# Reading a nanobody interface on a PadR regulator

A tyrosine on a helix of the target, a PadR family transcriptional regulator from Lachnospiraceae, marks a site rich in aromatic rings and arginines.

Target sequence: MELKDKFRKGLMDMLVLKVLSRKDSYAYQIAQTLENVSQNAVTFAVPSMYPLLNRLQRQGFVSSYFLDDPKHRERVYYHIEPAGREQLDLLTEAYSKVKNGVEAILNYSISDMDE

Starting nanobody: DVQLVESGGGLVQAGGSLRLSCAASGFTFSDYPMYWGRQAPGKGREWVSGIDSEGFVPAYASSVKGRFTISRDNAKNTLYLQMNNLKPEDTALYYCVKMTYDEDDEEDPDGLYLYWGQGTQVTVSS

This is the structural model for those sequences.
Amino acid sequence: MELKDKFRKGLMDMLVLKVLSRKDSYAYQIAQTLENVSQNAVTFAVPSMYPLLNRLQRQGFVSSYFLDDPKHRERVYYHIEPAGREQLDLLTEAYSKVKNGVEAILNYSISDMDE
Amino acid sequence: DVQLVESGGGLVQAGGSLRLSCAASGFTFSDYPMYWGRQAPGKGREWVSGIDSEGFVPAYASSVKGRFTISRDNAKNTLYLQMNNLKPEDTALYYCVKMTYDEDDEEDPDGLYLYWGQGTQVTVSS
């Protein structure tokens, strides 16, 4: 497991909900969006995404439906529900606080401590 | 073998009600979300409703929301669709649908396909 994979593992609920907050998507689209927007810093194998999506669905954060596609086989799309949007807000706020704290720790100096 | 057997279709007048059932076997029913689809004469297949594996989160196409109710009984391996206030445009062959994925599918990077039952006919007269 690459080092970057260890860092991302605790964030995947937030990131998947973020992608779905922009547009209903099927699993491959979610994976591609994560890779493209992050310039490959966030990658996730499509078969491994289904257990995450199923858990989000059981928690009431997303729902799923299918669409017939004349060019491809039918796709299962995921849709973020109001509870999922609330969860995304909570996760984003928590992440922002932790991110700012980590950066403060990584960048502090003795003069910053008044000692 | 996966089997999905729909029942409960029939002829009903507009405004009437029907309840569809789907008996599922050959897989662990409680592990999968389930869906209802339909196909009207001369048209493509259409998603009608879906429900998560536990039965907590139903979803509906806009054309049926408020009239149809999906449910499941995991102890009986059965999916249901209660259809109220039926309209002639609801006339279709109704299918029970299961999501399946194939990690080895080289033509589809999503690896997902839908397994459809045989269907049960619903005909709504005006």

However plausible, the structures and binding effects described here are computed, not measured. Numbering is sequential along each chain, not an antibody scheme, and residues belong to the nanobody unless marked as the target's. Each variant is compared with its parent, the best design so far.

## E54R/L114V

Problem: What follows from reversing a CDR2 charge and shortening a CDR3 leucine?

Solution: Binding is predicted to weaken greatly. E54 lay against target R58, and L114 against target F66 and E74. The variant has no reliable pose, so repulsion between arginines and lost packing are only possibilities.

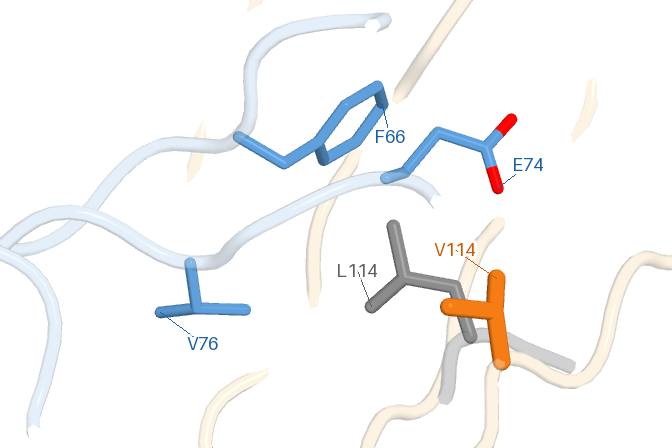
L114V beside target F66, E74 and V76, with the old side chain gray, the new orange and the target blue. Each close-up shows one of several predicted models, with close polar atoms joined by dashes; the discussion ignores those that don't recur across predictions.

## P109W/L114M

Problem: How do tryptophan and methionine fare in CDR3?

Solution: The pair is predicted to weaken binding sharply. P109 rested on target Y28, and L114 on target F66 and E74. The variant cannot be placed with confidence, leaving the cause unresolved.

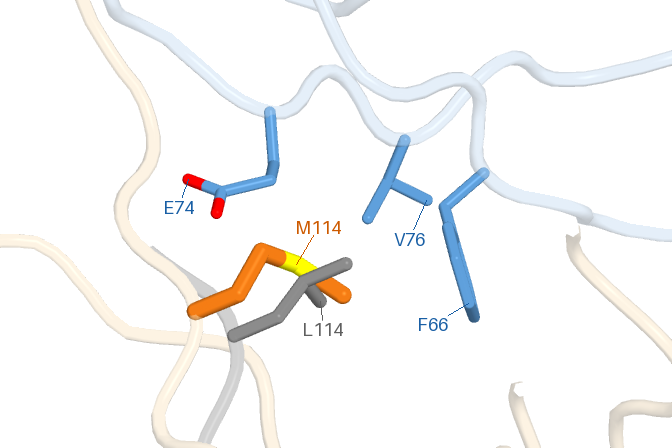
L114M near target F66, E74 and V76.

## S53R/D105E

Problem: What about a CDR2 arginine with a longer CDR3 acid?

Solution: Much weaker binding is predicted. S53 only grazed target R58, while D105 formed a salt bridge with target R73. Arginine may be unwelcome near target R58, but no dependable pose shows this.

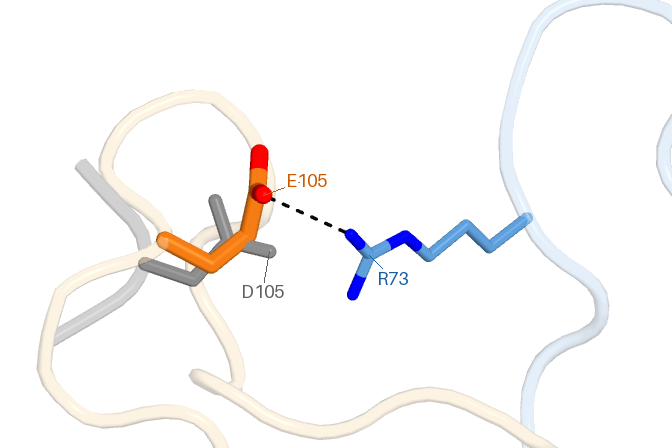
D105E near target R73.

## Y101L/L112V

Problem: What do smaller hydrophobic residues do at these CDR3 positions?

Solution: Predicted binding is about unchanged, and the parent stays. Both positions still touch target Y50. V112 loses leucine's contact with target V76 and its backbone hydrogen bond to target R73, perhaps offset by D110 meeting target Y26.

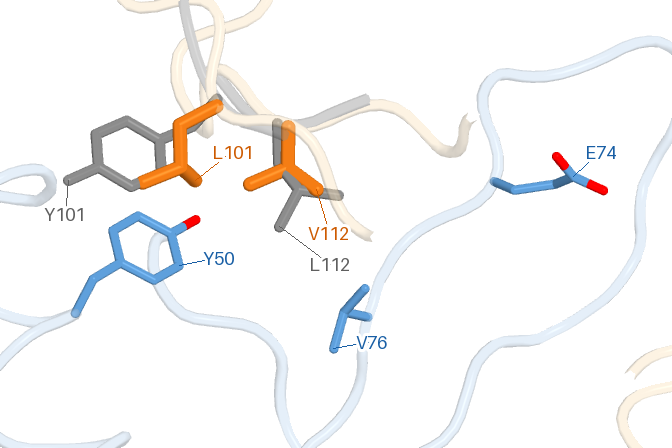
Y101L/L112V with target Y50, E74 and V76.

## Y101N/L112Q

Problem: What if the same positions become amides?

Solution: This is predicted to strengthen binding, and the variant becomes the parent. N101 gives up tyrosine's contact with target Y50. Where leucine met target Y50 and V76, Q112 lies against target Y26, Y28 and R75 and hydrogen-bonds to target Y50.

The pose shifts: P33 reaches target Y50, W47 reaches target Q57, and Y35 trades target S64 and F66 for V76. An amide plausibly suits tyrosines, which offer both rings and hydroxyls, though neither replacement is isolated here.

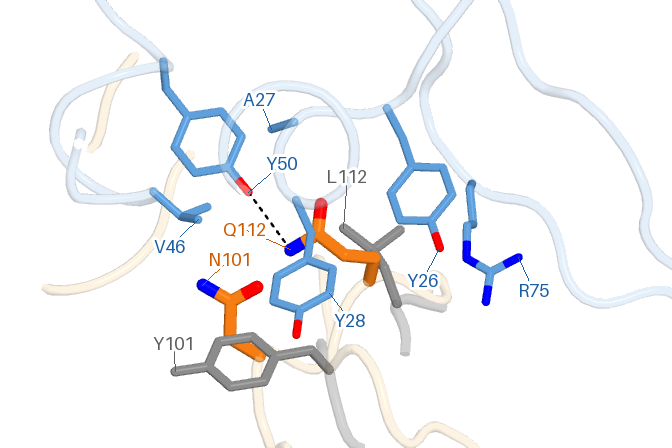
Y101N/L112Q with target Y26, Y28, Y50 and R75.

## E107D/Y113E

Problem: How does CDR3 respond to one shortened acid and one added acid?

Solution: Predicted binding weakens severely. E107 formed a salt bridge with target R73, while Y113 hydrogen-bonded to target D69 and leaned on target R73 and R75. Neither new residue holds a steady contact, suggesting that negative charge alone is not enough near these arginines.

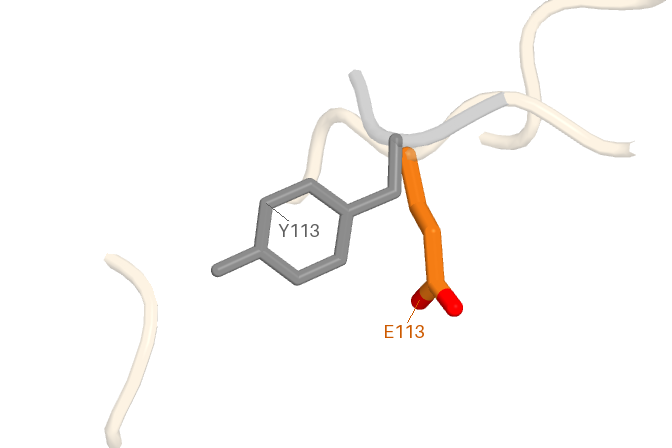
Y113E, with no target residue close enough to draw.

## M99Q/Q112L

Problem: What happens when CDR3 gains glutamine at 99 and regains leucine at 112?

Solution: These replacements are predicted to weaken binding greatly. M99 touched target Y50 and V76, and leucine cannot make Q112's side-chain hydrogen bond to target Y50. With no trustworthy pose, the new contacts are unknown.

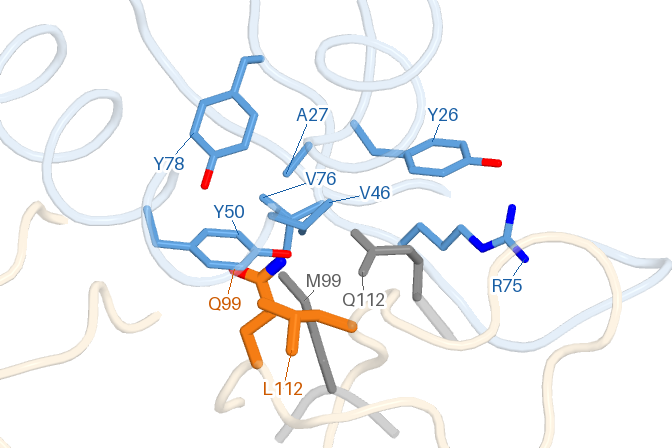
M99Q/Q112L with target Y26, Y50, R75 and V76.

## F56R/Q112L

Problem: What if that leucine comes with a CDR2 arginine?

Solution: Again, far weaker binding is predicted, without a reliable pose. F56 had no steady target contact, so suspicion falls on removing Q112 from the target's tyrosines.

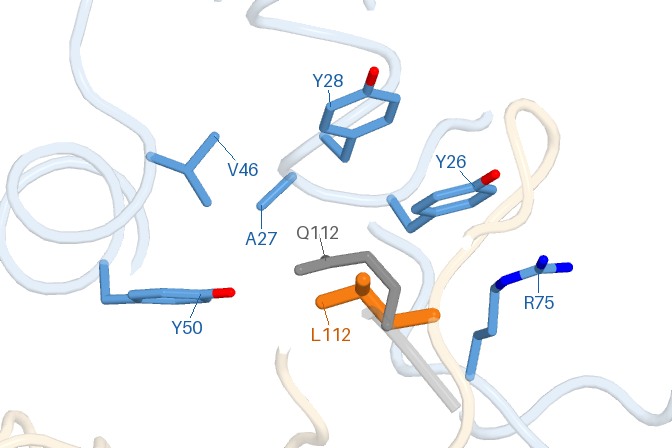
Q112L among target Y26, Y28, Y50 and R75.

## D104N/Q112L

Problem: And if it accompanies a neutralized CDR3 acid?

Solution: This too is predicted to weaken binding greatly, with placement uncertain. D104 had no steady partner. The shared Q112L is the likeliest cause, although leucine was tolerated in the starting design, which still had Y101.

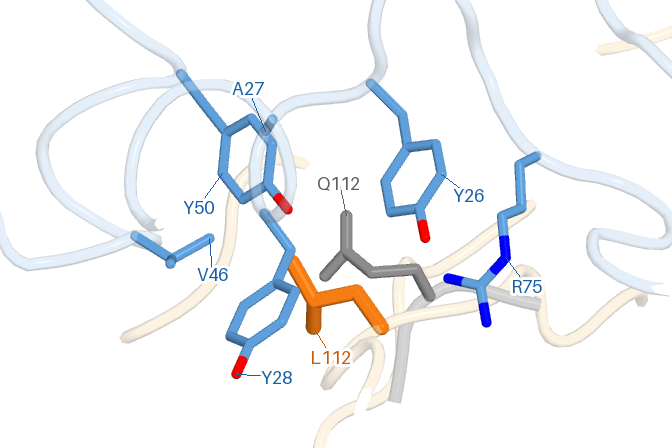
Q112L beside target Y26, Y28, Y50 and R75.

## F56R/M99Q

Problem: How do these CDR2 and CDR3 replacements behave together?

Solution: Together they are predicted to strengthen binding, and both carry forward. Position 56 still has no steady contact. Q99 keeps target Y50 but loses target V76, and E107 loses its salt bridge to target R73. These contacts do not explain the gain, but the result further implicates Q112L in the earlier losses.

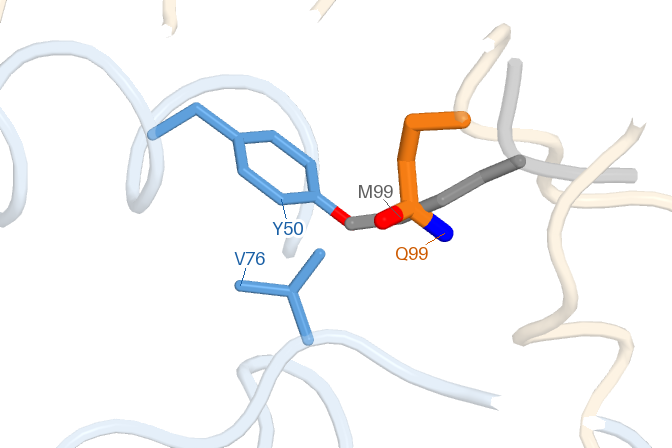
M99Q with target Y50 and V76.

## Y35W/A59T

Problem: What does extra bulk in CDR1 and CDR2 do?

Solution: It is predicted to weaken binding substantially. Y35 touched only target V76, whereas W35 also reaches target S64, Y65 and F66. However, T59 loses alanine's contacts with target N54 and Q57, P33 leaves target Y50, and W47 leaves target Q57 and S64. The added bulk may drive this shift in pose.

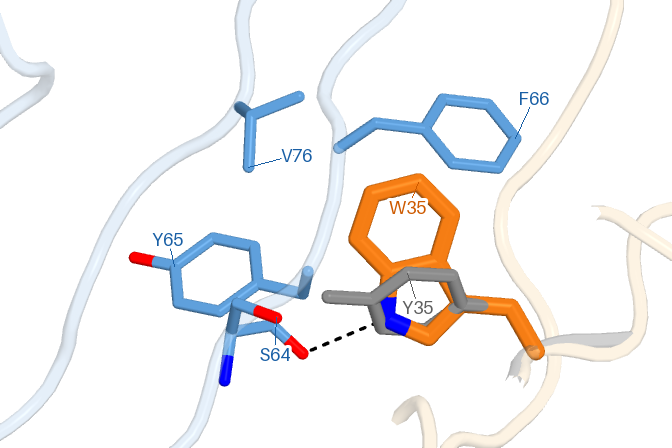
Y35W against target S64, Y65, F66 and V76.

## V57Y/A59V

Problem: What if both larger residues are in CDR2?

Solution: Little change in binding is predicted, so the parent remains. Both positions keep their contacts along the target helix around N54 and add target R58. Meanwhile, W47 loses target Q57 and V76, and Y60 its backbone hydrogen bond to target Q57, so gains and losses may cancel.

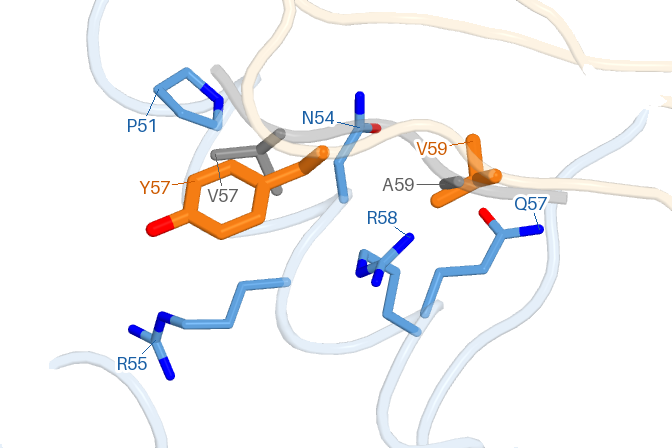
V57Y/A59V along target P51, N54, R55, Q57 and R58.

## Y35K/Y113F

Problem: What comes of replacing tyrosines in CDR1 and CDR3?

Solution: Binding is expected to weaken drastically. Y35 rested on target V76, and Y113 on target R73. Lysine may suit a nonpolar neighbor poorly, and phenylalanine lacks a hydroxyl, but no dependable pose separates these explanations.

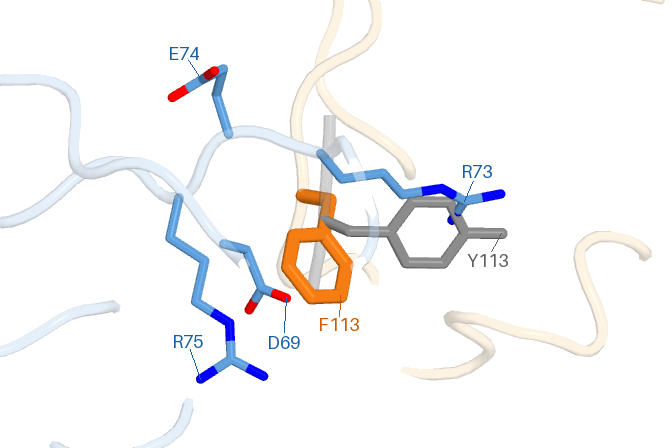
Y113F near target D69, R73, E74 and R75.

## E107Y/Q112V

Problem: How do tyrosine and valine fare in CDR3?

Solution: They are predicted to weaken binding greatly. E107 merely brushed target H72 and R73, and Y107 finds no steady partner. V112 loses glutamine's contacts with target Y26, Y28, Y50 and R75, and the pose shifts. Valine, tolerated in the original arrangement, seems unable to support the newer one.

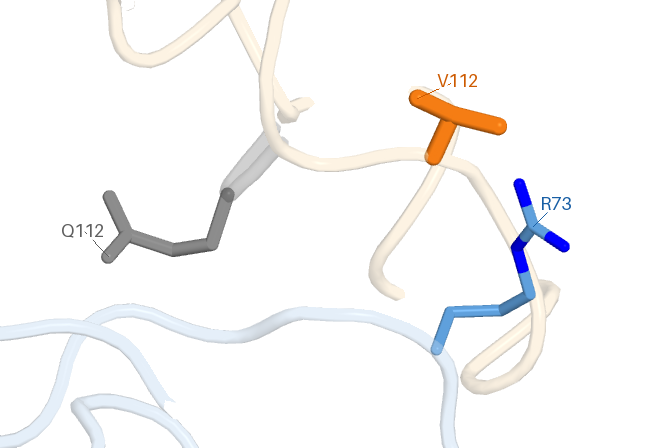
Q112V with target R73.

## E107Y/Q112E

Problem: What if glutamate takes position 112 instead?

Solution: Weaker binding than the parent's is predicted, though less severely than with valine. Y107 again lacks steady contact. E112 keeps glutamine's contacts and adds hydrogen bonds to the backbone of target A27 and Y28, so its shape probably fits. The loss could reflect burying a charge, or E107Y.

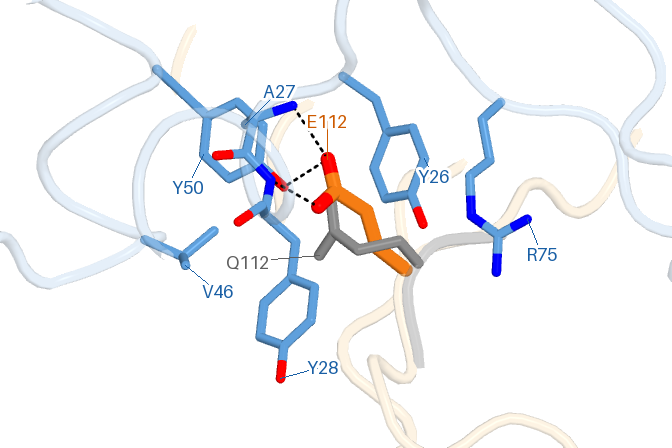
Q112E among target Y26, A27, Y28, Y50 and R75.

## E107A/D108G

Problem: What follows from trimming two neighboring CDR3 acids?

Solution: Predicted binding weakens sharply. Position 107 makes only glancing contact before and after. D108 lay against target H72 and formed a salt bridge with target R75, whereas G108 just grazes target Y28. The lost charge pair and a looser loop are plausible causes.

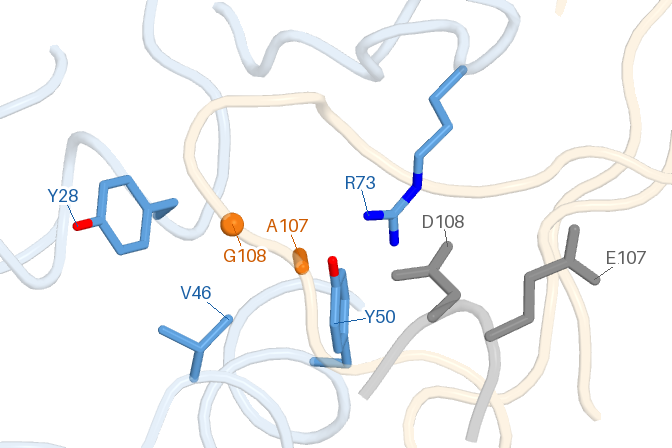
E107A/D108G with target Y28, V46, Y50 and R73.

## F56R/M99Q/Y101N/L112Q

The best design carries these four replacements, which together are predicted to strengthen binding greatly over the start, with a confidently modelled interface.

Its sequence: DVQLVESGGGLVQAGGSLRLSCAASGFTFSDYPMYWGRQAPGKGREWVSGIDSEGRVPAYASSVKGRFTISRDNAKNTLYLQMNNLKPEDTALYYCVKQTNDEDDEEDPDGQYLYWGQGTQVTVSS

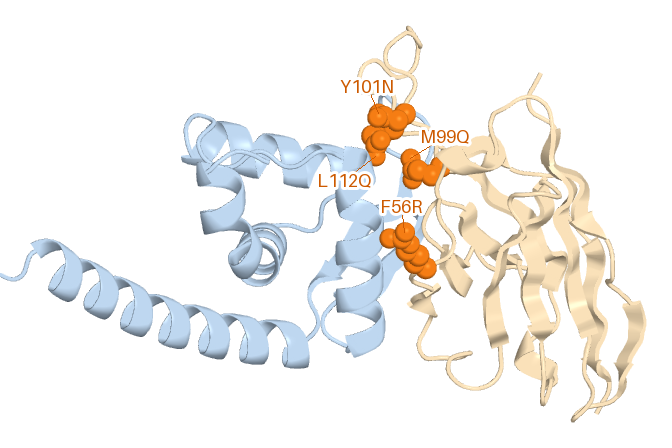
The whole complex, with the target pale blue, the nanobody pale orange and the replaced side chains as orange spheres.

## What the target wants

The predictions favor glutamine at 112, long and polar enough to nestle against target Y26 and Y28 while hydrogen-bonding to target Y50. They retain acids at 108 and 110 opposite target R75, and tyrosine at 113 against target R73. W47, L114 and W116 supply large nonpolar surfaces around target F66, Y35 covers target V76, and compact V57 and A59 suffice along the target helix.

They disfavor leucine or valine at 112 in this pose. Variants that remove D108 or replace Y35, Y113 or L114 also fare badly, though always with a second replacement. Extra contacts do not by themselves improve predicted binding, especially when existing ones are displaced.